The target is an NAD(P)-binding domain-containing protein, and the sequence used here may be just one domain of it. The site is a broad surface, mostly helices and loops, that mixes hydrophobic patches with polar and charged side chains.

Target sequence: MSIVVTGATGHLGRHVVRQLLDKVPADQVTAVVRNRDKAADLADLGVRLAVADYNAPETFDSVFAADDRVLLISGNEFDKGRVRQHTVVIEAAKKAGVALLAYTSAPSSLKAALADDHRATEEVLVGSGVPYTLLRNGWYHENYTEQLAPVLEHGAVVQAAGEGRISSASRADYAAAAVAVLTGEGHENTAYELGGDEAWSFAEYAAELSRQTGREITYNPVSVEDYTGILTGAGVPGPLADVFAGVDAAIGKGELVVSTGDLSRLAGRPTTPLAEAVAVALKG

The starting design is a 63-residue minibinder with two helices: MKNNDNLKTREAQVEFALERVILQFQHGSYFSTMSDEPLRQFIKFVAKKLGLSEDDFDLEDYI

In silico complex, binder last:
């Protein structure tokens, strides 16, 4: 049995591969990459490389084998749309007779167009007949903790999310759930709603930043309209500004609250608290 | 932290937004919620601000 990881050179994929190596021999792990040169660090760990291009479906003909367990990390690619590219992977896995295909999806609570590609991919996978696991990943701590420099510089957190709450976790937490599914049993034809143990608001985030830095860092809520105007004032194109504002609007509606406990249960430990993620980010 | 202005002016708000959007790209923030057109605009915007070609970005690095 081999474990095959797509998107392995990305942020989430690297966490997944490194955590897999704590549980299985490196020669049982295959990283799917578009460019072998970008994966030299993974190859140095003994991980196998498979070169494939989502825009050339035939390059997947030899990537998967029977009894393989596959993680499809949701991708992004111009001009073809990611649902089509995900479908290339699903069809190749089906042809090979893989034992499991796990897909990194979005929470079912996320209702706006923000999750449409994930829902379309889920429909393809569920309808394919491949044994599947839907890893409906919630939000990352890193979406905010890796953006602290301007927050610290200006002394404020600015969002259009009102009092909305987020059940975020670290990328490493989500990777731990993926690894548990890939190395464990009994996950076939199952969907997991993955979110952090804690739901927090941006007011609480600003308060935690203030506590850890000894500074007054305020939460400055703005309307979605004002937020969009600030973004377009900075030169952000309309379609992109709509995504940023739409995410904050979704937070304001509670669409990124996940309370199932699936993530900590699969990880076998509590998720990383926001305060710990803040502490790590402040150290650099 | 020398510039604790609490984002009281439009100029400060715009500067803050620009800095944050660049960091959001560099750390792969929100990519899971983007279809092709917003993402293409994101690359174009960041490339222009950093003085780079759109071809300098491999999106797989950011997911």
């Amino acid at each position: 049995m081999s474990i095959v990881v797509t998107g392995a050179t990305g942020h989430l994929g690297r966490h997944v591969v490194r955590q897999l190596l704590d549980k299985v021999p490196a020669d049982q792990v295959t990283a799917v990459v578009r460019n072998r040169d970008k994966a030299a660090d993974l190859a140095d760990l003994g991980v196998r490389l498979a070169v494939a291009d989502y825009n050339a479906p035939e390059t997947f003909d030899s990537v998967f084998a029977a009894d393989d367990r596959v993680l499809l990390i949701s991708g992004n690619e111009f001009d073809k749309g990611r649902v089509r590219q995900h479908t290339v992977v699903i069809e190749a896995a089906k042809k090979a007779g893989v034992a499991l295909l796990a897909y990194t999806s979005a929470p079912s609570s996320l209702k706006a167009a923000l999750a449409d590609d994930h829902r379309a991919t889920e429909e393809v996978l569920v309808g394919s007949g491949v044994p599947y696991t839907l890893l409906r990943n919630g939000w990352y701590h890193e979406n905010y903790t890796e953006q602290l420099a301007p927050v610290l510089e200006h002394g404020a957190v600015v969002q259009a999310a009102g009092e909305g709450r987020i059940s975020s976790a670290s990328r490493a937490d989500y990777a731990a759930a993926a690894v548990a599914v890939l190395t464990g049993e009994g996950h076939e034809n199952t969907a997991y709603e993955l979110g952090g143990d804690e739901a927090w608001s941006f007011a609480e985030y600003a308060a935690e930043l203030s506590r850890q830095t000894g500074r007054e860092i305020t939460y400055n809520p703005v309307s979605v309209e004002d937020y969009t105007g600030i973004l377009t004032g900075a030169g952000v194109p309309g379609p992109l500004a709509d995504v940023f504002a739409g995410v904050d609007a979704a937070i304001g509606k509670g669409e990124l609250v996940v309370s199932t406990g699936d993530l900590s249960r699969l990880a076998g430990r509590p998720t990383t608290p926001l305060a710990e993620a803040v502490a790590v980010a402040l150290k650099g | 932290m020398k510039n604790n202005d609490n984002l009281k002016t439009r100029e400060a708000q715009v500067e803050f937004a620009l800095e944050r959007v660049i960091l959001q790209f560099q750390h792969g923030s929100y990519f899971s919620t983007m279809s092709d057109e917003p993402l293409r605009q994101f690359i174009k915007f960041v490339a222009k601000k950093l003085g780079l070609s759109e071809d300098d970005f491999d999106l797989e690095d950011y997911i």

Each new design makes substitutions in the parent, meaning the best design so far. All structures and outcomes are predictions from models, and none has been checked by experiment.

Problem: Binder loop residue L7 rests against target H154, A156 and V158. E19, in the first helix, touches target P150 and lies near the similarly charged E153. What does L7I+E19I do?

Solution: Computed binding goes down sharply, and the parent stays. No reliable bound structure emerges, so contacts cannot explain why. Any relief of charge repulsion is apparently outweighed.

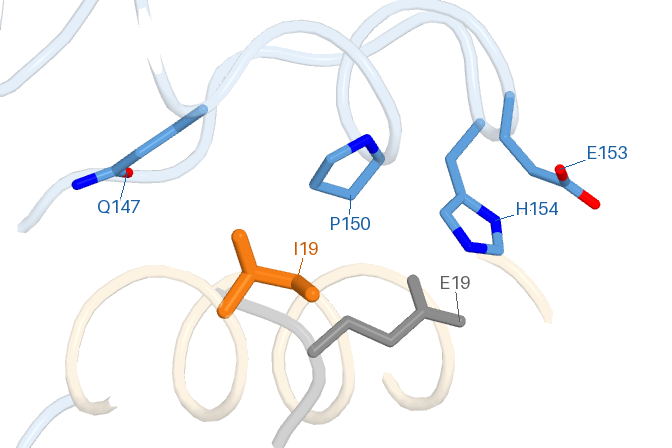
E19I is shown near target Q147, P150, E153 and H154, with the old side chain gray, the new one orange and target residues blue. Dashes in these pictures mark polar contacts in a single prediction; a bond that most other predictions lack is treated as absent in the text.

Problem: In the binder's first helix, A17 grazes target I230, L231 and A234, while Q24 hydrogen-bonds to target Q147 and touches F244. How does A17F+Q24S fare?

Solution: The pair is predicted to be very damaging and is dropped. The binder's placement becomes uncertain. Phenylalanine may be too bulky for the space, or serine too short to reach Q147.

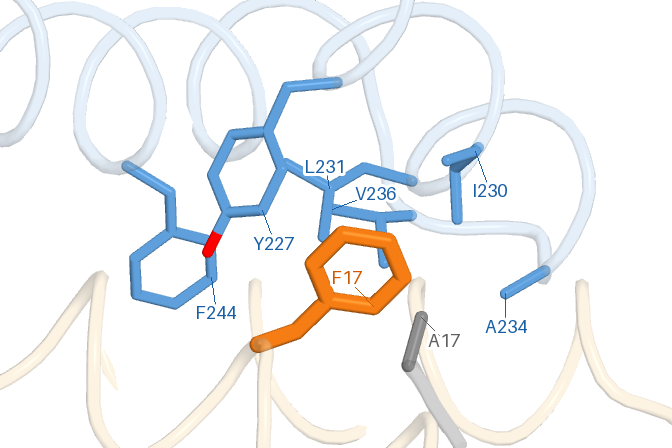
A17F is laid onto the parent's pose beside target Y227, I230, L231 and A234.

Problem: Binder R20, in the first helix, hydrogen-bonds to target Y227 and the V158 backbone. Loop residue S29 bonds to target Q147, and second-helix F45 covers target G235, V236 and P237. What follows from R20M+S29H+F45I?

Solution: Computed binding drops steeply, leaving the parent in place. There is no trustworthy complex to inspect. Methionine cannot replace arginine's hydrogen bonds, which is one plausible cause.

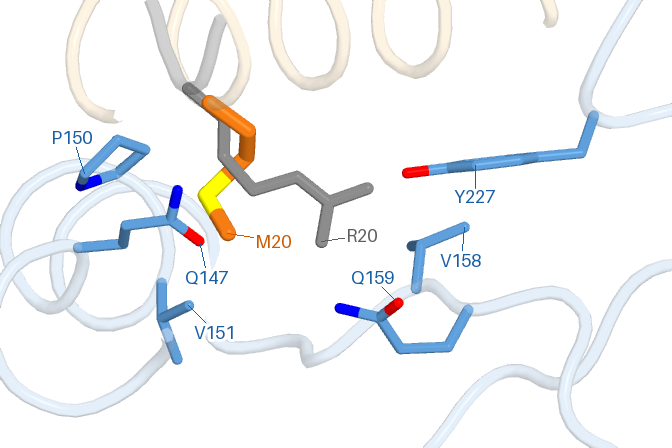
R20M is shown with target Q147, V158 and Y227.

Problem: Binder F16, in the first helix, lies against target P150, V151, H154 and V158. Loop residue Y30 nestles among target W139, N143, Y144, F244 and V247. What happens with F16D+Y30E?

Solution: This design is predicted to be severely harmful and is discarded. It finds no dependable pose, probably because placing acids against largely hydrophobic patches is costly, though neither substitution is tested alone.

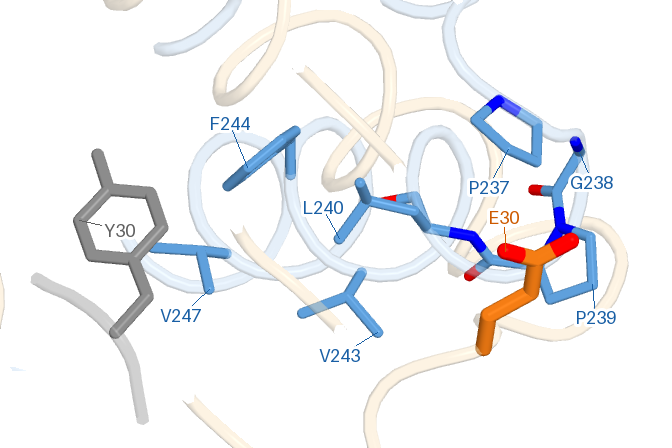
Y30E is overlaid on the parent's pose near target L240, V243, F244 and V247.

Problem: In the binder's loops, N3 brushes target E153 and H154, the S32 backbone bonds to target R82 and H118, and T33 touches target L114 and W139. What about N3K+S32D+T33I?

Solution: Computed binding goes up, and this design becomes the parent. K3 now lies against E153 and H154, D32 keeps the backbone bonds, and I33 keeps threonine's partners. Lysine near a glutamate, aspartate near an arginine and isoleucine on a hydrophobic patch could all contribute.

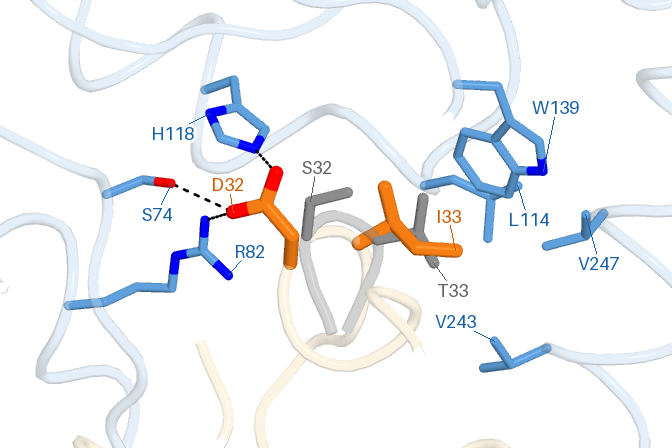
T33I and S32D are shown with target R82, L114, H118 and W139.

Problem: In the binder's first helix, V14 touches target G233 and A234. H27 leans on target E146 and bonds to R171 through its own backbone. What is the effect of V14I+H27N?

Solution: The pair is predicted to be advantageous, and both substitutions join the parent. I14 additionally reaches target I230. N27 keeps the backbone bond and adds hydrogen bonds to target N143, R171 and the E142 backbone. A compact amide seems to suit this polar spot, although the extra packing by I14 may matter too.

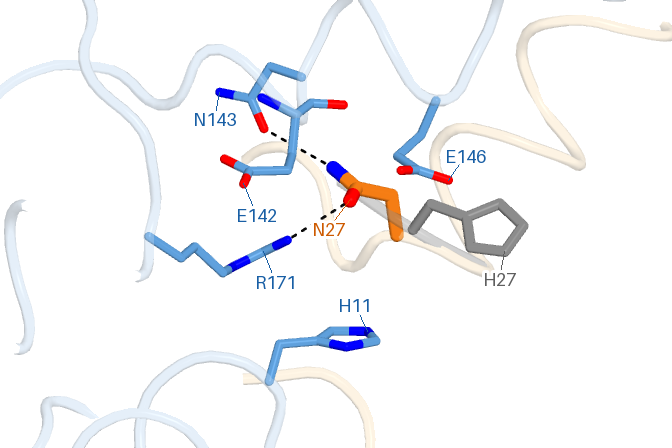
H27N is shown among target E142, N143, E146 and R171.

Problem: In the binder's tail, D61 forms a salt bridge with target K38, and Y62 skims target H11. What does D61E+Y62L change?

Solution: Computed binding holds roughly level, so the parent stays. E61 touches target T9 and K38 without the salt bridge, and L62 remains at the edge of H11. Neither that bridge nor the aromatic ring appears essential.

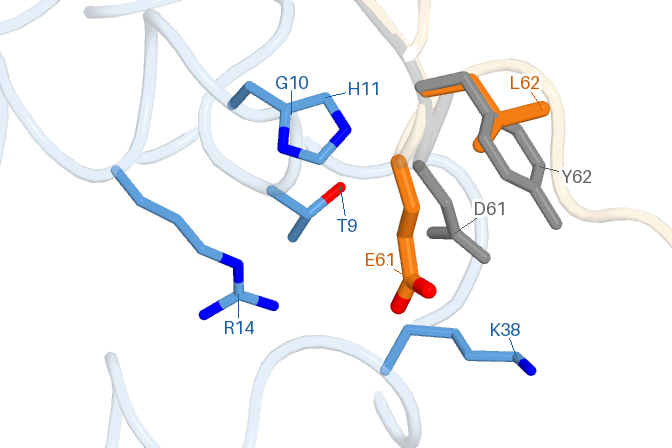
D61E and Y62L are shown with target T9, H11 and K38.

Problem: Among the binder's loop residues, F31 bonds through its backbone to target R82, E54 has no consistent target partner, and D61 pairs with target K38. How does F31L+E54I+D61E compare?

Solution: The combination is predicted to be harmful and is set aside. E61 keeps the salt bridge and I54 stays off the interface, but L31 loses the R82 bond, and binder N27 loses its bond to target N143. F31L may shift the loop, though an indirect effect of E54I is also possible.

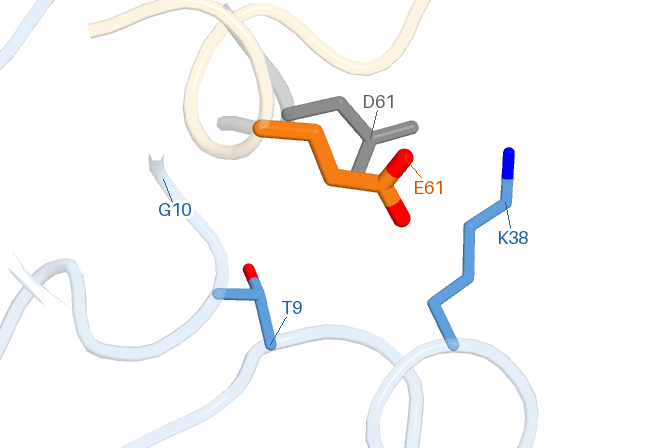
D61E is shown beside target T9, G10 and K38.

Problem: Binder P38, in the second helix, sits against target P239 and V243, while Y62 only just meets target H11. What comes of P38I+Y62L?

Solution: It is predicted to be tolerated, without displacing the parent. I38 adds target L240 to its neighbours, and L62 lightly touches target H11 and R171. An extra hydrophobic contact need not bring a predicted gain.

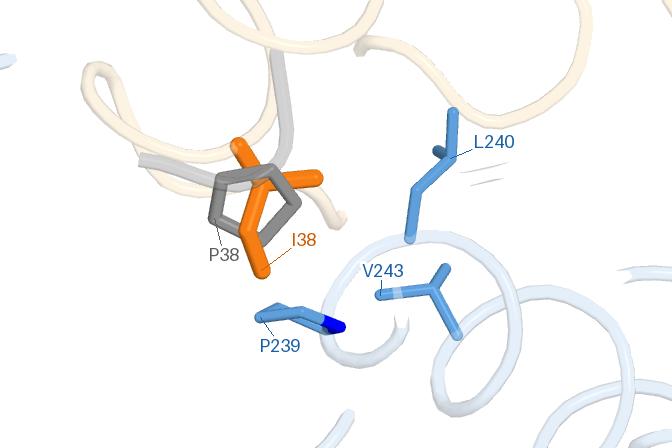
P38I is shown with target P239, L240 and V243.

Problem: In the parent, S29 lightly touches target N143 and Q147, the D32 backbone bonds to target R82 and H118, and second-helix Q41 rests on target P237 and P239. What does S29D+D32T+Q41R do?

Solution: Computed binding goes far down, and the parent is kept. D29 gains a salt bridge to target R171 but sits near the negative E146. T32 loses both backbone bonds, R41 has no lasting contact, and binder R20 and Q24 stop packing against target Q147. Such widespread losses suggest that the binder is seated differently, with no single substitution clearly responsible.

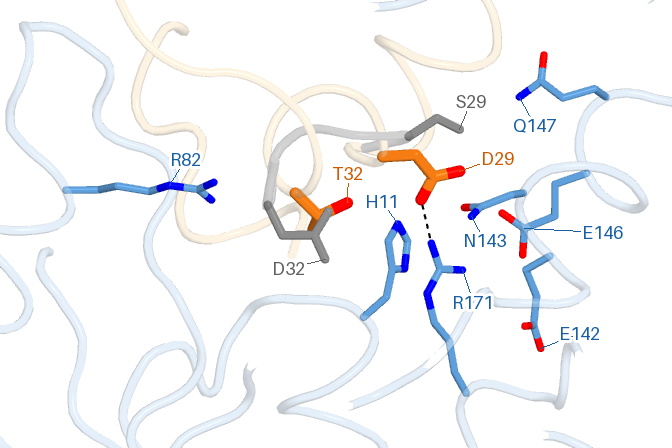
S29D and D32T are shown with target R82, E146, Q147 and R171.

Problem: In the binder's tail, L59 lies against target N76 and F78, D61 pairs with target K38, and Y62 grazes target H11. Where does L59P+D61E+Y62L lead?

Solution: The trio is predicted to be harmless but offers no clear gain, so the parent remains. P59 trades the packing for a backbone bond to N76, E61 touches target T9 and K38, and L62 stays peripheral. The tail seems to have several comparable arrangements.

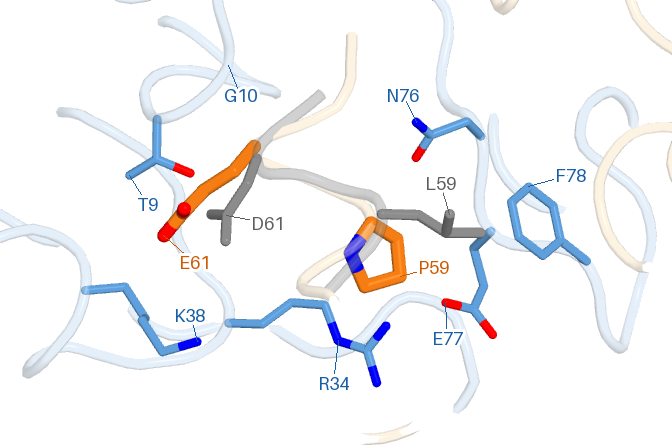
D61E and L59P are shown with target T9, K38, N76 and F78.

Problem: Binder S29 sits loosely by target N143 and Q147, while D61 and Y62 face target K38 and H11. How does S29A+D61E+Y62L turn out?

Solution: Computed binding is about the same, and the parent carries on. A29 settles against N143, while E61 and L62 make only glancing contacts. The serine hydroxyl looks dispensable in this parent.

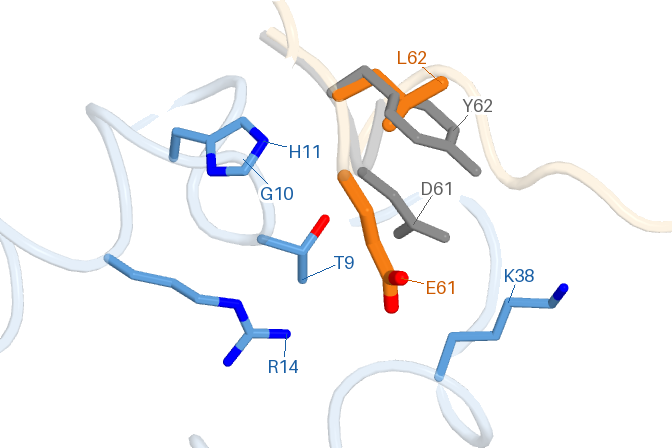
D61E and Y62L are shown near target T9, G10, H11, R14 and K38.

Problem: Binder E19 touches target P150 near E153, second-helix R40 leans on target F78, and tail residue E60 meets target G7. What results from E19D+R40Q+E60D?

Solution: This set is predicted to be tolerated, with too little change to replace the parent. D19 and Q40 keep the same neighbours. D60 forms a backbone bond with target G10 and a salt bridge with target R34, while binder D58 loses its own bridge to R34. The gain and loss may cancel.

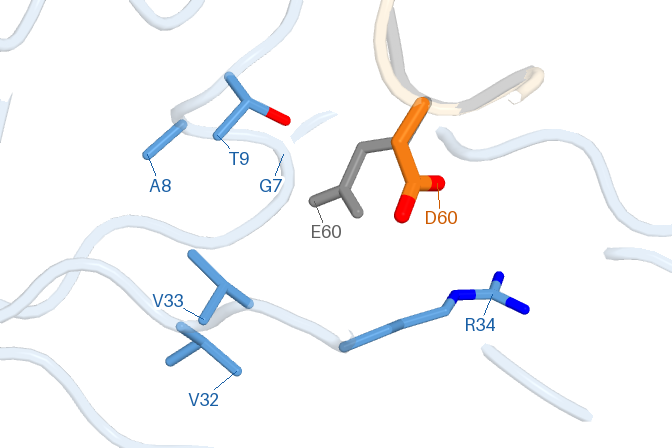
E60D is shown with target G7, A8, T9 and R34.

Problem: Near opposite ends of the binder, K3 forms a salt bridge with target E153, and D58 forms them with target R34 and K38. What happens with K3N+D58Q?

Solution: Computed binding goes down, so neither substitution is kept. N3 only brushes target E153 and H154, and binder N4 loses its backbone bond to E153. Q58 still touches K38 but carries no charge. The lost salt bridges are the likely cause, although the two positions cannot be separated.

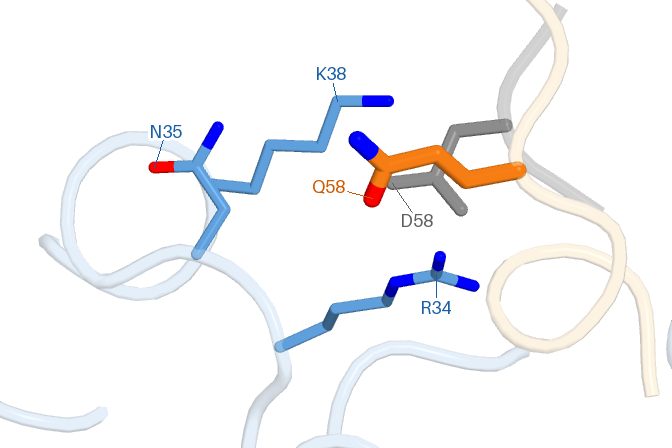
D58Q is shown beside target R34, N35 and K38.

The best design overall carries N3K+V14I+H27N+S32D+T33I: MKKNDNLKTREAQIEFALERVILQFQNGSYFDIMSDEPLRQFIKFVAKKLGLSEDDFDLEDYI

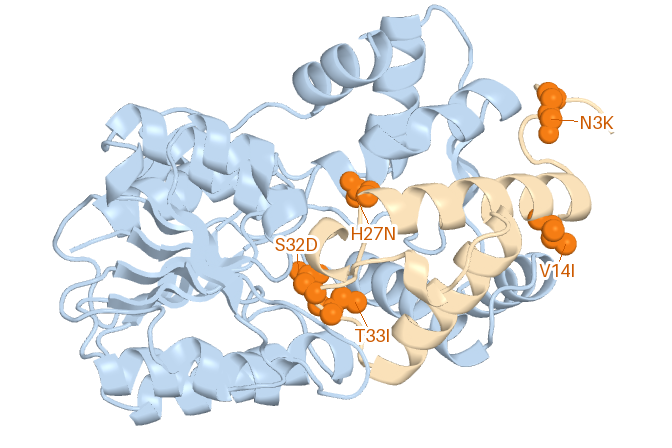
The whole final complex has the target in pale blue, the binder in pale orange and the side chains that differ from the start as orange spheres.

The predictions favor a binder that covers this target's hydrophobic patches with nonpolar or aromatic side chains. Binder F16 sits on target P150 and V151, I14 by target I230, Y30 among target W139, F244 and V247, I33 on target L114, and F45 on target V236 and P237. The polar parts of the site call for hydrogen bonds, from binder R20 to target V158 and Y227, from a small amide at binder position 27 to target E142, N143 and R171, and from the backbone of binder positions 31 and 32 to target R82. At the edges, the predictions favor complementary charges, with binder K3 facing target E153 and binder D58 facing target R34 and K38.

Substitutions always come in groups here, so these individual roles are inferences. With that caution, the predictions favor keeping L7, Q24 and F31, using small, uncharged residues at binder positions 17 and 29, and avoiding acids in place of the aromatics at 16 and 30. Binder position 38 and tail positions 59 to 62 leave more freedom, accepting several substitutions with little change in computed binding.